Researcher: The target is a STAS/SEC14 domain-containing protein, possibly just one domain of it: MSLHELPFAKIIILREDIAEVMINDGVEMDVNMVGQYHDFLLSHLRAPFSLLVNKVNSYTYNFDAQQKLATLKEINVMAVVAYNRATILSTETLASYPRDERWNLKVFLNRSDAMAWLLSKQGVCSIASAYARLTGQQDTR

The starting binder is an antibody Fv: VH: QVQLVQSGAEVKKPGSSVKVSCKASGYTLIMKEMHWVRQAPGQGLEWMGWIDPTFGLIQYNEKFKGRVTITADKSTSTAYMELSSLRSEDTAVYYCARWTLSSNYWGQGTTVTVSS VL: DIQMTQSPSSLSASVGDRVTITCKASQNVGSILAWYQQKPGKAPKSLISSASRLQSGVPSRFSGSGSGTDFTLTISSLQPEDFATYFCQQDFSFYITFGQGTKVEIK

Predicted complex (target, then binder):
């Protein structure tokens, strides 16, 4: 378990394949920040990995960042922790953006439930399923 | 333009259950969050609980002691509220409501009368 | 839970009067506060959202103000159709709460 700071976020590596993400208060995420965030995940985690997105702070994404966010094939599931209704509504809007693949995402009202769900899902991701996501094939030849 | 249409009035005996439906109509592809509120005769509004089917979230007012169950059917855009172990003090008008950051929609209300 | 306290619980007024109703939240709700009008036998009607945003079709004599914990609904010149009960509501938290209501009656 190790804490890392980006200019716009704190990221805790909880396990080789699990990270907790907290964007700093008042940040407007742009495409460069999303790129830095994705590069960090790829360089510090073993794929497939899962994310605990802990929304303790208020932050936004500009239009281009919303389209690019969490498009990594290496992401298994995301557990989002929300602390008010505005966060749930904004997360729903963000998750509804058209993407090549929809996010495997669930929203929770407290961190402990989010963590329990995330741990239950990270152990069920099969090698065949992860391989198909990385290669675009369902057959594992 | 969202419209919420609730099921009709019900008369129930103490100890029984009631299930009120709330169908959303207008342009929508996805069942959204739904709140349930009741109002006893001459009384204020009492929030009962909420469901967000998109994320599978459910919250209940603890005052109902586990007697309330809120569900949703995405295929029919219908939410349900079931209140069990009915008592005379559960006599009220029951409303469904959808509250967004910009707009608030309410159903017409369903009168539930609990009498022996 | 965030408690919402309205004042007064009832008032009597004449057509043409200026009416002021207050709502106090036990915790900061920012501007996430709504006002409703309710007449007997009817569902609540939304008047104001986000503390001050007048809803479509609501007469301009209605206005809302405030932020944080203290909020006010004002009717600048009371009309015969305005005799009703008024409620405030916060939906900032996951537990939604309402004020107890303010009944506005004909003097």
């Amino acid at each position: 378990m190790s804490l890392h700071e980006l200019p716009f976020a704190k990221i805790i590596i909880l396990r080789e394949d699990i990270a907790e993400v907290m964007i700093n208060d008042g940040v407007e995420m742009d495409v460069n920040m999303v790129g830095q965030y994705h590069d960090f995940l790829l360089s510090h985690l073993r794929a497939p990995f899962s994310l605990l997105v802990n929304k303790v702070n208020s932050y936004t994404y500009n239009f281009d960042a919303q389209q690019k966010l969490a498009t990594l094939k290496e992401i298994n599931v995301m557990a989002v922790v929300a602390y008010n209704r505005a966060t749930i509504l904004s997360t729903e809007t963000l998750a509804s953006y058209p993407r090549d693949e929809r996010w495997n995402l669930k929203v929770f009202l407290n961190r402990s439930d989010a963590m329990a769900w995330l741990l239950s899902k990270q152990g069920v991701c099969s090698i065949a399923s992860a391989y198909a996501r990385l290669t675009g094939q369902q057959d594992t030849r | 333009q969202v419209q919420l249409v609730q099921s009709g009035a019900e008369v129930k005996k103490p100890g029984s259950s009631v299930k009120v439906s709330c169908k959303a109509s207008g342009y929508t592809l996805i069942m959204k969050e739904m709140h349930w509120v009741r109002q006893a005769p001459g009384q204020g509004l009492e929030w009962m609980g909420w469901i967000d089917p998109t994320f599978g979230l459910i919250q209940y007012n603890e005052k109902f002691k586990g007697r309330v169950t809120i569900t949703a059917d995405k295929s029919t855009s219908t939410a349900y509220m079931e209140l069990s172990s009915l008592r005379s003090e559960d006599t009220a008008v029951y409303y469904c409501a959808r509250w967004t950051l910009s707009s608030n929609y309410w159903g017409q209300g369903t009168t539930v009368t609990v009498s022996s | 839970d965030i408690q919402m306290t309205q004042s007064p619980s009832s008032l009597s007024a004449s057509v043409g009067d200026r009416v002021t109703i207050t709502c106090k939240a036990s915790q900061n709700v920012g501007s996430i506060l709504a006002w409703y009008q309710q007449k007997p036998g009817k569902a609540p009607k939304s008047l104001i959202s986000s503390a001050s945003r007048l809803q479509s079709g609501v007469p301009s004599r209605f206005s809302g103000s405030g932020s944080g914990t203290d909020f006010t609904l004002t009717i600048s010149s009371l009309q015969p159709e305005d005799f009703a009960t008024y409620f405030c509501q916060q939906d900032f938290s996951f537990y939604i709460t309402f004020g107890q209501g303010t009944k506005v009656e004909i003097k």

Where does it sit?

Modeller: Against the target's helical stretch from R85 to E92, the loop just before it, and the strand around V107. Numbering is sequential along each chain, with no antibody scheme. Every structure and every verdict on binding here comes from prediction, not measurement.

Researcher: What happens with heavy-chain E33A+F55W+W99F?

Modeller: Heavy-chain E33 grazes target R85 and L89, F55 packs against I88, T91, E92, L105 and V107, and W99 makes a backbone hydrogen bond with R85. The calculation disfavors this variant. It has no reliable pose, and the loss can't be assigned to any one swap.

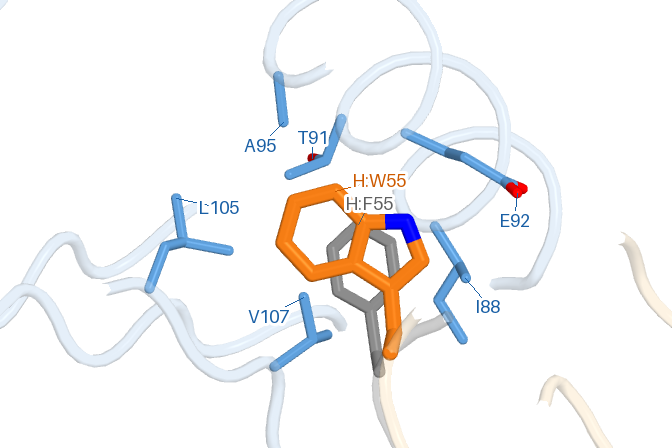
Heavy-chain F55W overlaid on the earlier pose near target I88, E92 and V107, with the old side chain gray, the new one orange and the target's residues blue. Dashes in these pictures mark polar contacts in a single prediction; the text goes by what most predictions agree on, which may be fewer bonds.

Researcher: And heavy-chain K32R+D52G with light-chain F94Y?

Modeller: Heavy-chain K32 brushes target E92, and D52 puts a like charge beside it. Light-chain F94 lies against target A82 through R85, I88 and L109. The combination is disfavored, and its placement is uncertain. Glycine could loosen CDR-H2, or tyrosine's hydroxyl could be awkward to bury.

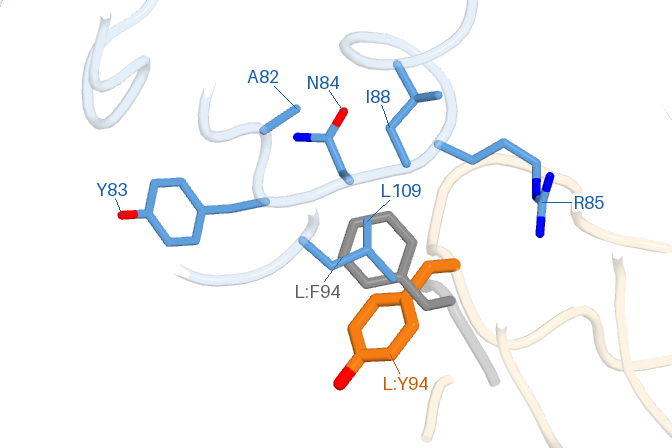
Light-chain F94Y among target A82 through R85, I88 and L109.

Researcher: How about heavy-chain L57H with light-chain D91M+S93Y?

Modeller: Heavy-chain L57 covers target I88, V107 and L109. Light-chain D91 has a salt bridge and a backbone hydrogen bond with target R85, which S93 only skims. This is disfavored too, with no dependable pose. A polar histidine may suit that greasy patch poorly, though either light-chain swap could be responsible.

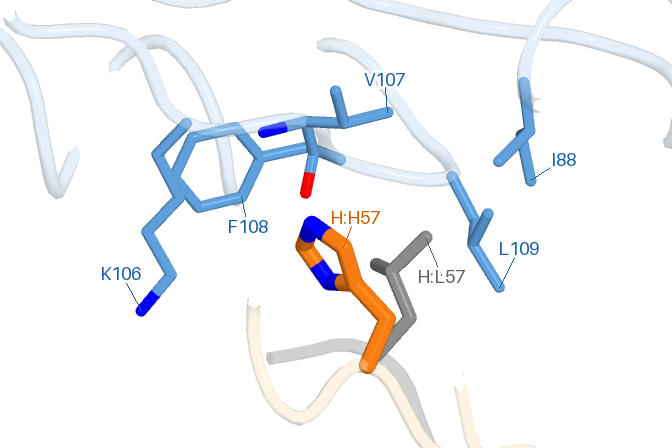
Heavy-chain L57H superimposed on the earlier pose, beside target I88, V107 and L109.

Researcher: What does heavy-chain W99F do alone?

Modeller: The tryptophan's contact is that backbone hydrogen bond with target R85. The calculation sees little difference, so the starting design remains the running best. Phenylalanine keeps the bond, which suggests it doesn't need the indole ring.

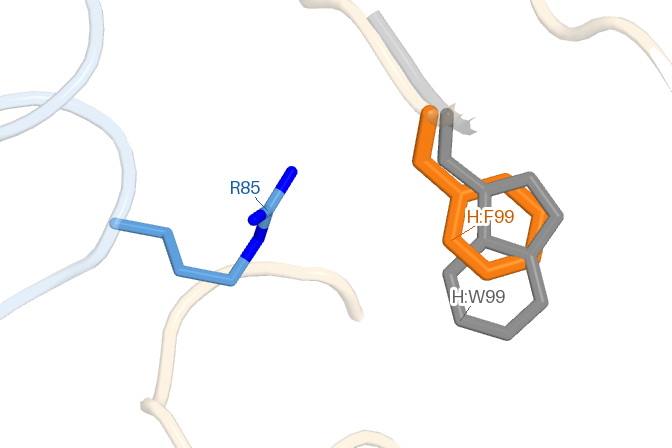
Heavy-chain W99F next to target R85.

Researcher: And light-chain D91G alone?

Modeller: The aspartate pairs with target R85 by charge and through a backbone hydrogen bond. Glycine is disfavored by the calculation, and no trustworthy pose emerges. Removing the side chain with nothing in its place probably leaves a gap and makes CDR-L3 more flexible.

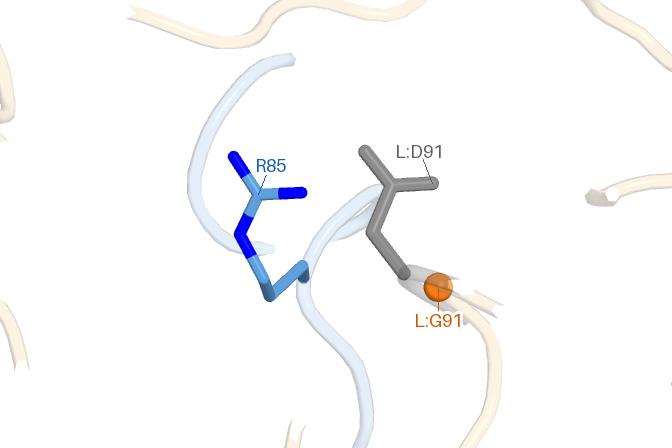
Light-chain D91G laid onto the earlier pose by target R85.

Researcher: What about light-chain F94K?

Modeller: That ring spans the target's A82 to R85 stretch, plus I88 and L109. The swap is disfavored, with no convincing placement. Lysine likely can't replace a broad nonpolar face, and it brings positive charge toward target R85.

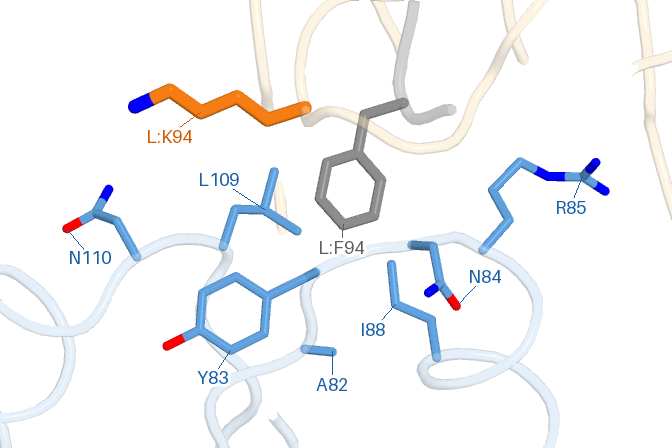
Light-chain F94K with target Y83, R85, I88 and L109.

Researcher: How does heavy-chain D52E+L57Y fare?

Modeller: Heavy-chain D52 sits near target E92, and L57 rests on I88, V107 and L109. The calculation disfavors the pair and can't settle on a pose. Glutamate retains the like charge and tyrosine may crowd the strand, but their effects aren't separated.

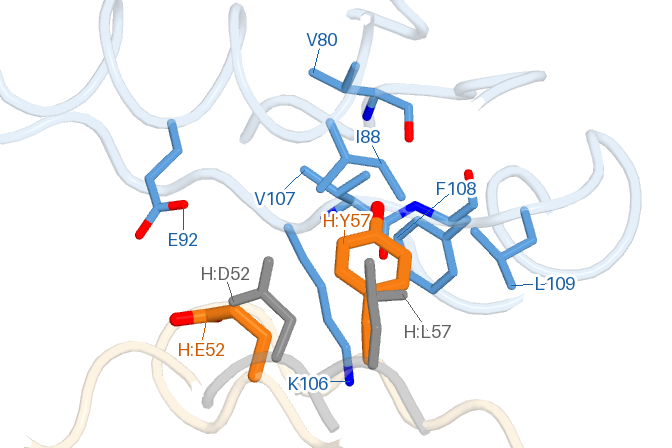
Heavy-chain L57Y+D52E overlaid on the earlier pose, near target I88, E92, V107 and L109.

Researcher: And heavy-chain L57A with light-chain D91R+S93P?

Modeller: Heavy-chain L57 covers the same hydrophobic patch, while light-chain D91 holds target R85 and S93 hardly reaches it. The variant comes out disfavored, its pose unresolved. Alanine offers less surface, arginine would face another arginine, and proline constrains the loop; any of these might matter.

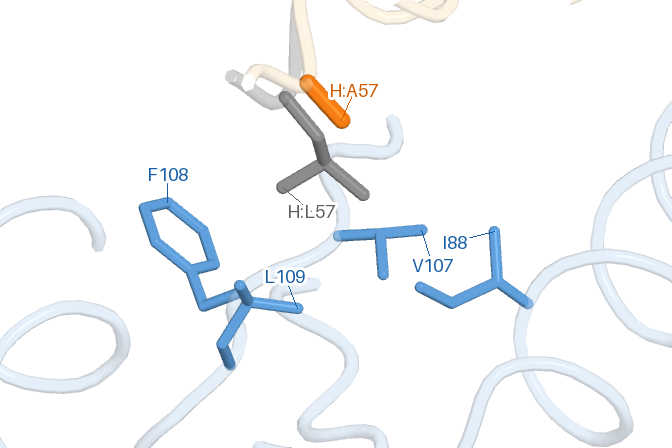
Heavy-chain L57A set onto the earlier pose beside target I88, V107 and L109.

Researcher: What comes of heavy-chain T54N+L101V?

Modeller: Heavy-chain T54 leans on target E92, and L101 on L89. Together the swaps are disfavored, and the complex is not placed with confidence. Valine might fall short of target L89, or asparagine might fit less snugly than threonine.

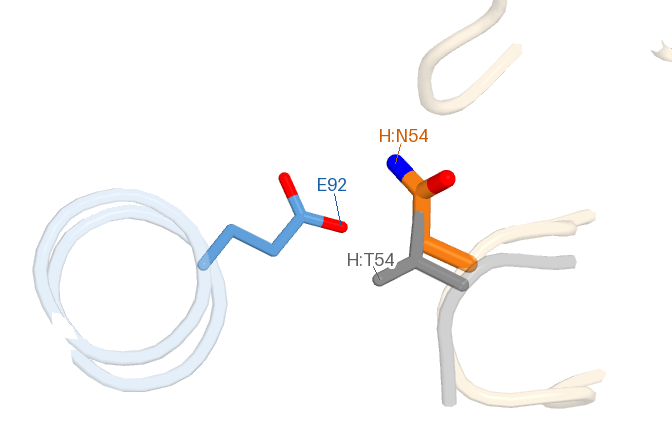
Heavy-chain T54N beside target E92.

Researcher: What about heavy-chain K32F?

Modeller: The lysine makes only glancing contact with target E92. This swap is favored by the calculation and becomes the running best. Phenylalanine has no consistent target contact here, so the contacts don't explain the gain. An effect on the shape of CDR-H1 is one possibility.

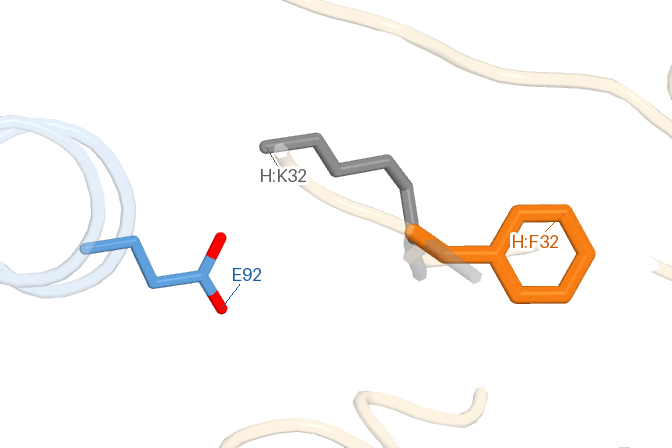
Heavy-chain K32F with target E92.

Researcher: On that background, heavy-chain D52H with light-chain D91Y?

Modeller: Heavy-chain D52 still faces the like charge of target E92. Light-chain D91 packs against target R85, with its salt bridge and backbone hydrogen bond. The calculation favors the pair, and both swaps carry forward.

Heavy-chain H52 now hydrogen-bonds to target E92, and R98 gains a salt bridge to it. Light-chain Y91 keeps only the backbone bond, while heavy-chain H35 and L101 lose their packing on target R85 and A86, respectively. Trading repulsion for a hydrogen bond plausibly helps, though neither swap is isolated. The salt bridge to R85 is evidently dispensable in this setting.

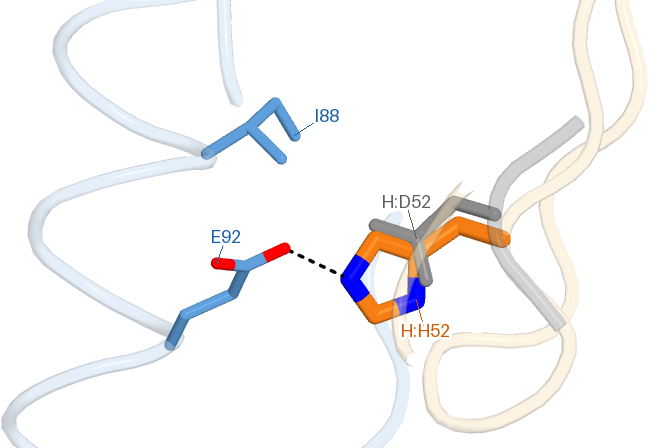
Heavy-chain D52H near target I88 and E92.

Researcher: And heavy-chain F55W by itself?

Modeller: In the running best, heavy-chain F55 touches target I88, T91, E92, A95, L105 and V107, and shares a backbone hydrogen bond with V107. Tryptophan is favored, giving a new running best.

It keeps packing on target T91, E92, L105 and V107 and adds K106, while giving up I88, A95 and the hydrogen bond. Light-chain Y91 also gains contact with target L89. The larger ring may fill the space between helix and strand better. Its earlier appearance in a disfavored variant came with other swaps and a different background.

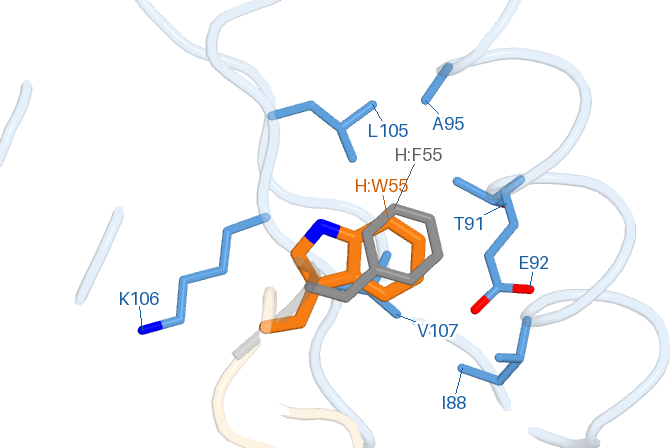
Heavy-chain F55W among target T91, E92, L105, K106 and V107.

Researcher: What of heavy-chain L57G with light-chain Y91D?

Modeller: Heavy-chain L57 now rests on target V107 and L109. Light-chain Y91 has its backbone bond with target R85 and lies against L89. The calculation strongly disfavors this variant and gives no credible pose. Both swaps strip away nonpolar surface, a likely cost that restoring the original aspartate doesn't offset.

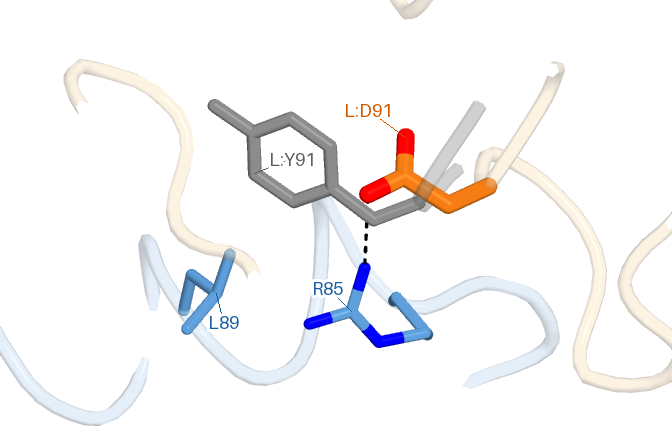
Light-chain Y91D with target R85 and L89.

Researcher: And heavy-chain L101I with light-chain Y91L?

Modeller: Both old residues pack on target L89, and light-chain Y91 also has the backbone bond with R85. This pair is disfavored. Heavy-chain I101 still reaches target L89, whereas light-chain L91 retains only the bond. The lost ring contact is a reasonable suspect, although isoleucine's different branching could contribute.

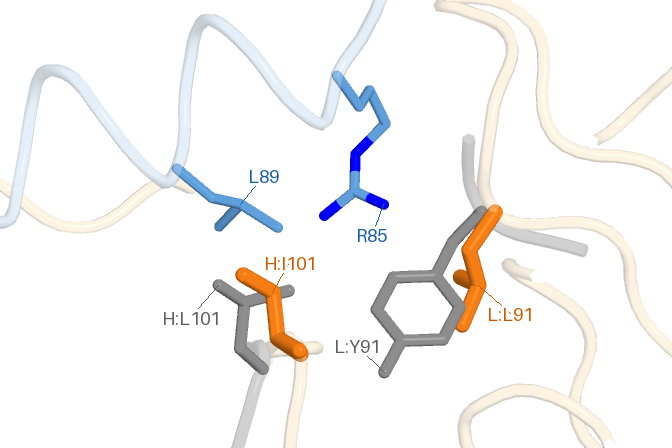
Light-chain Y91L and heavy-chain L101I around target R85 and L89.

Researcher: How about heavy-chain H52F+R98Y+T100I?

Modeller: Heavy-chain H52 hydrogen-bonds to target E92, R98 by now only grazes it, and T100 brushes L89. The variant is heavily disfavored by the calculation, with no firm placement. Losing both a hydrogen-bond donor and a positive charge near the glutamate may be costly, or the CDR-H3 swaps may reshape that loop.

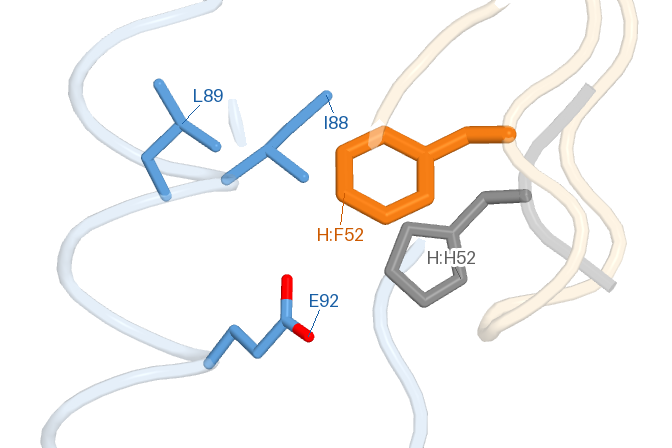
Heavy-chain H52F beside target I88, L89 and E92.

Researcher: What does light-chain F92Y do?

Modeller: Light-chain F92 packs on target N84 and A86 and shares a backbone-to-backbone hydrogen bond with R85. The swap is neither favored nor disfavored, so phenylalanine stays. Tyrosine keeps the backbone bond and the N84 packing, adds a hydrogen bond to N84, and loses A86. The gain and loss may roughly cancel.

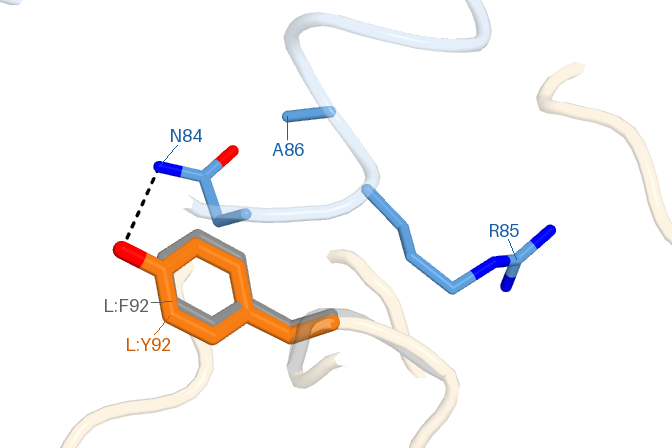
Light-chain F92Y with target N84, R85 and A86.

Researcher: And heavy-chain M31N+E33A with light-chain G30E?

Modeller: Heavy-chain M31 and light-chain G30 have no lasting target contacts. Heavy-chain E33 now forms a salt bridge with target R85 but also lies close to the like charge of E92. The calculation favors this variant, and it becomes the running best.

Heavy-chain A33 makes a backbone hydrogen bond with target E92, which N31 just brushes. Light-chain E30 hydrogen-bonds to target S58, and I32 gains packing on L89. Heavy-chain H52 shifts from hydrogen-bonding to packing against target E92, and W99 loses its bond with R85. Clearing another acid from around E92 may help, as may the S58 contact, but the credit can't be divided.

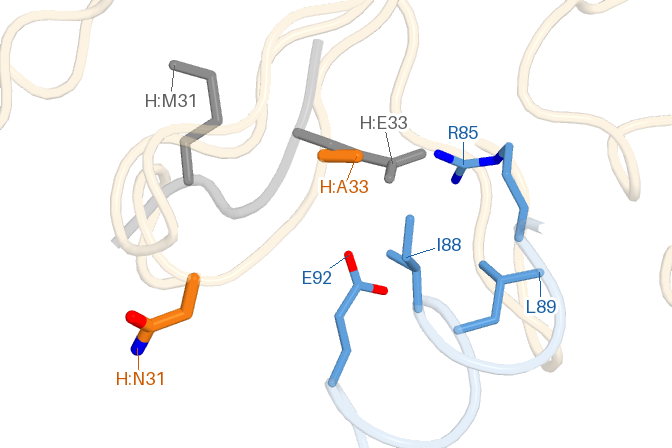
Heavy-chain E33A+M31N near target R85, I88, L89 and E92.

Researcher: Which design is best overall?

Modeller: That last variant, with heavy-chain M31N+K32F+E33A+D52H+F55W and light-chain G30E+D91Y. The calculation favors it far above the start, and its predicted interface is confident. Its sequence is: VH: QVQLVQSGAEVKKPGSSVKVSCKASGYTLINFAMHWVRQAPGQGLEWMGWIHPTWGLIQYNEKFKGRVTITADKSTSTAYMELSSLRSEDTAVYYCARWTLSSNYWGQGTTVTVSS VL: DIQMTQSPSSLSASVGDRVTITCKASQNVESILAWYQQKPGKAPKSLISSASRLQSGVPSRFSGSGSGTDFTLTISSLQPEDFATYFCQQYFSFYITFGQGTKVEIK

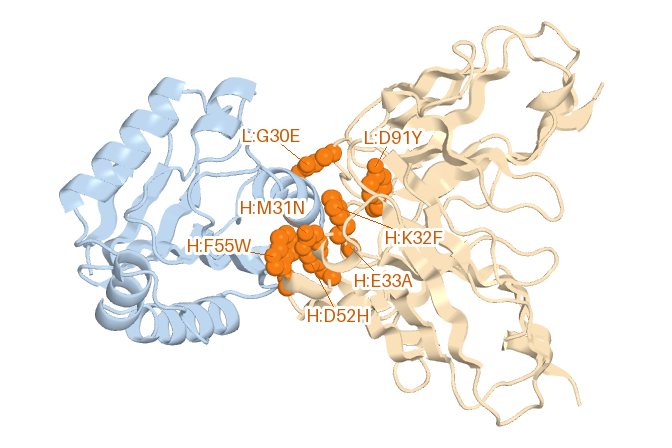
The whole final complex, with the target pale blue, the binder pale orange and the side chains that differ from the start as orange spheres.

Researcher: So what does this target want from a binder?

Modeller: The predictions favor broad nonpolar cover over the helix and neighboring strand. That means tryptophan at heavy-chain 55 against target T91, E92 and L105 through V107, and phenylalanine at light-chain 94 over A82 through R85, I88 and L109. Heavy-chain W50 covers target I88, and L57 covers V107 and L109. Heavy-chain L101 and light-chain I32 and Y91 gather around target L89.

Around target E92, the favored designs replace acids with neutral residues: histidine at heavy-chain 52 and alanine at 33, though both arrive alongside other swaps. Heavy-chain F32, favored on its own, also ends up packing there. Target R85 is held by backbone hydrogen bonds with light-chain 91 and 92 and a hydrogen bond with heavy-chain H35, and it doesn't appear to need a salt bridge. Light-chain E30 adds a polar contact with target S58. Heavy-chain 99 tolerates tryptophan or phenylalanine, and light-chain 92 phenylalanine or tyrosine.

The predictions most directly argue against glycine at light-chain 91 and lysine at light-chain 94. Less certainly, because the evidence comes from combined swaps, they discourage replacing the heavy-chain leucines at 57 and 101, or stripping the polar partners from around target E92.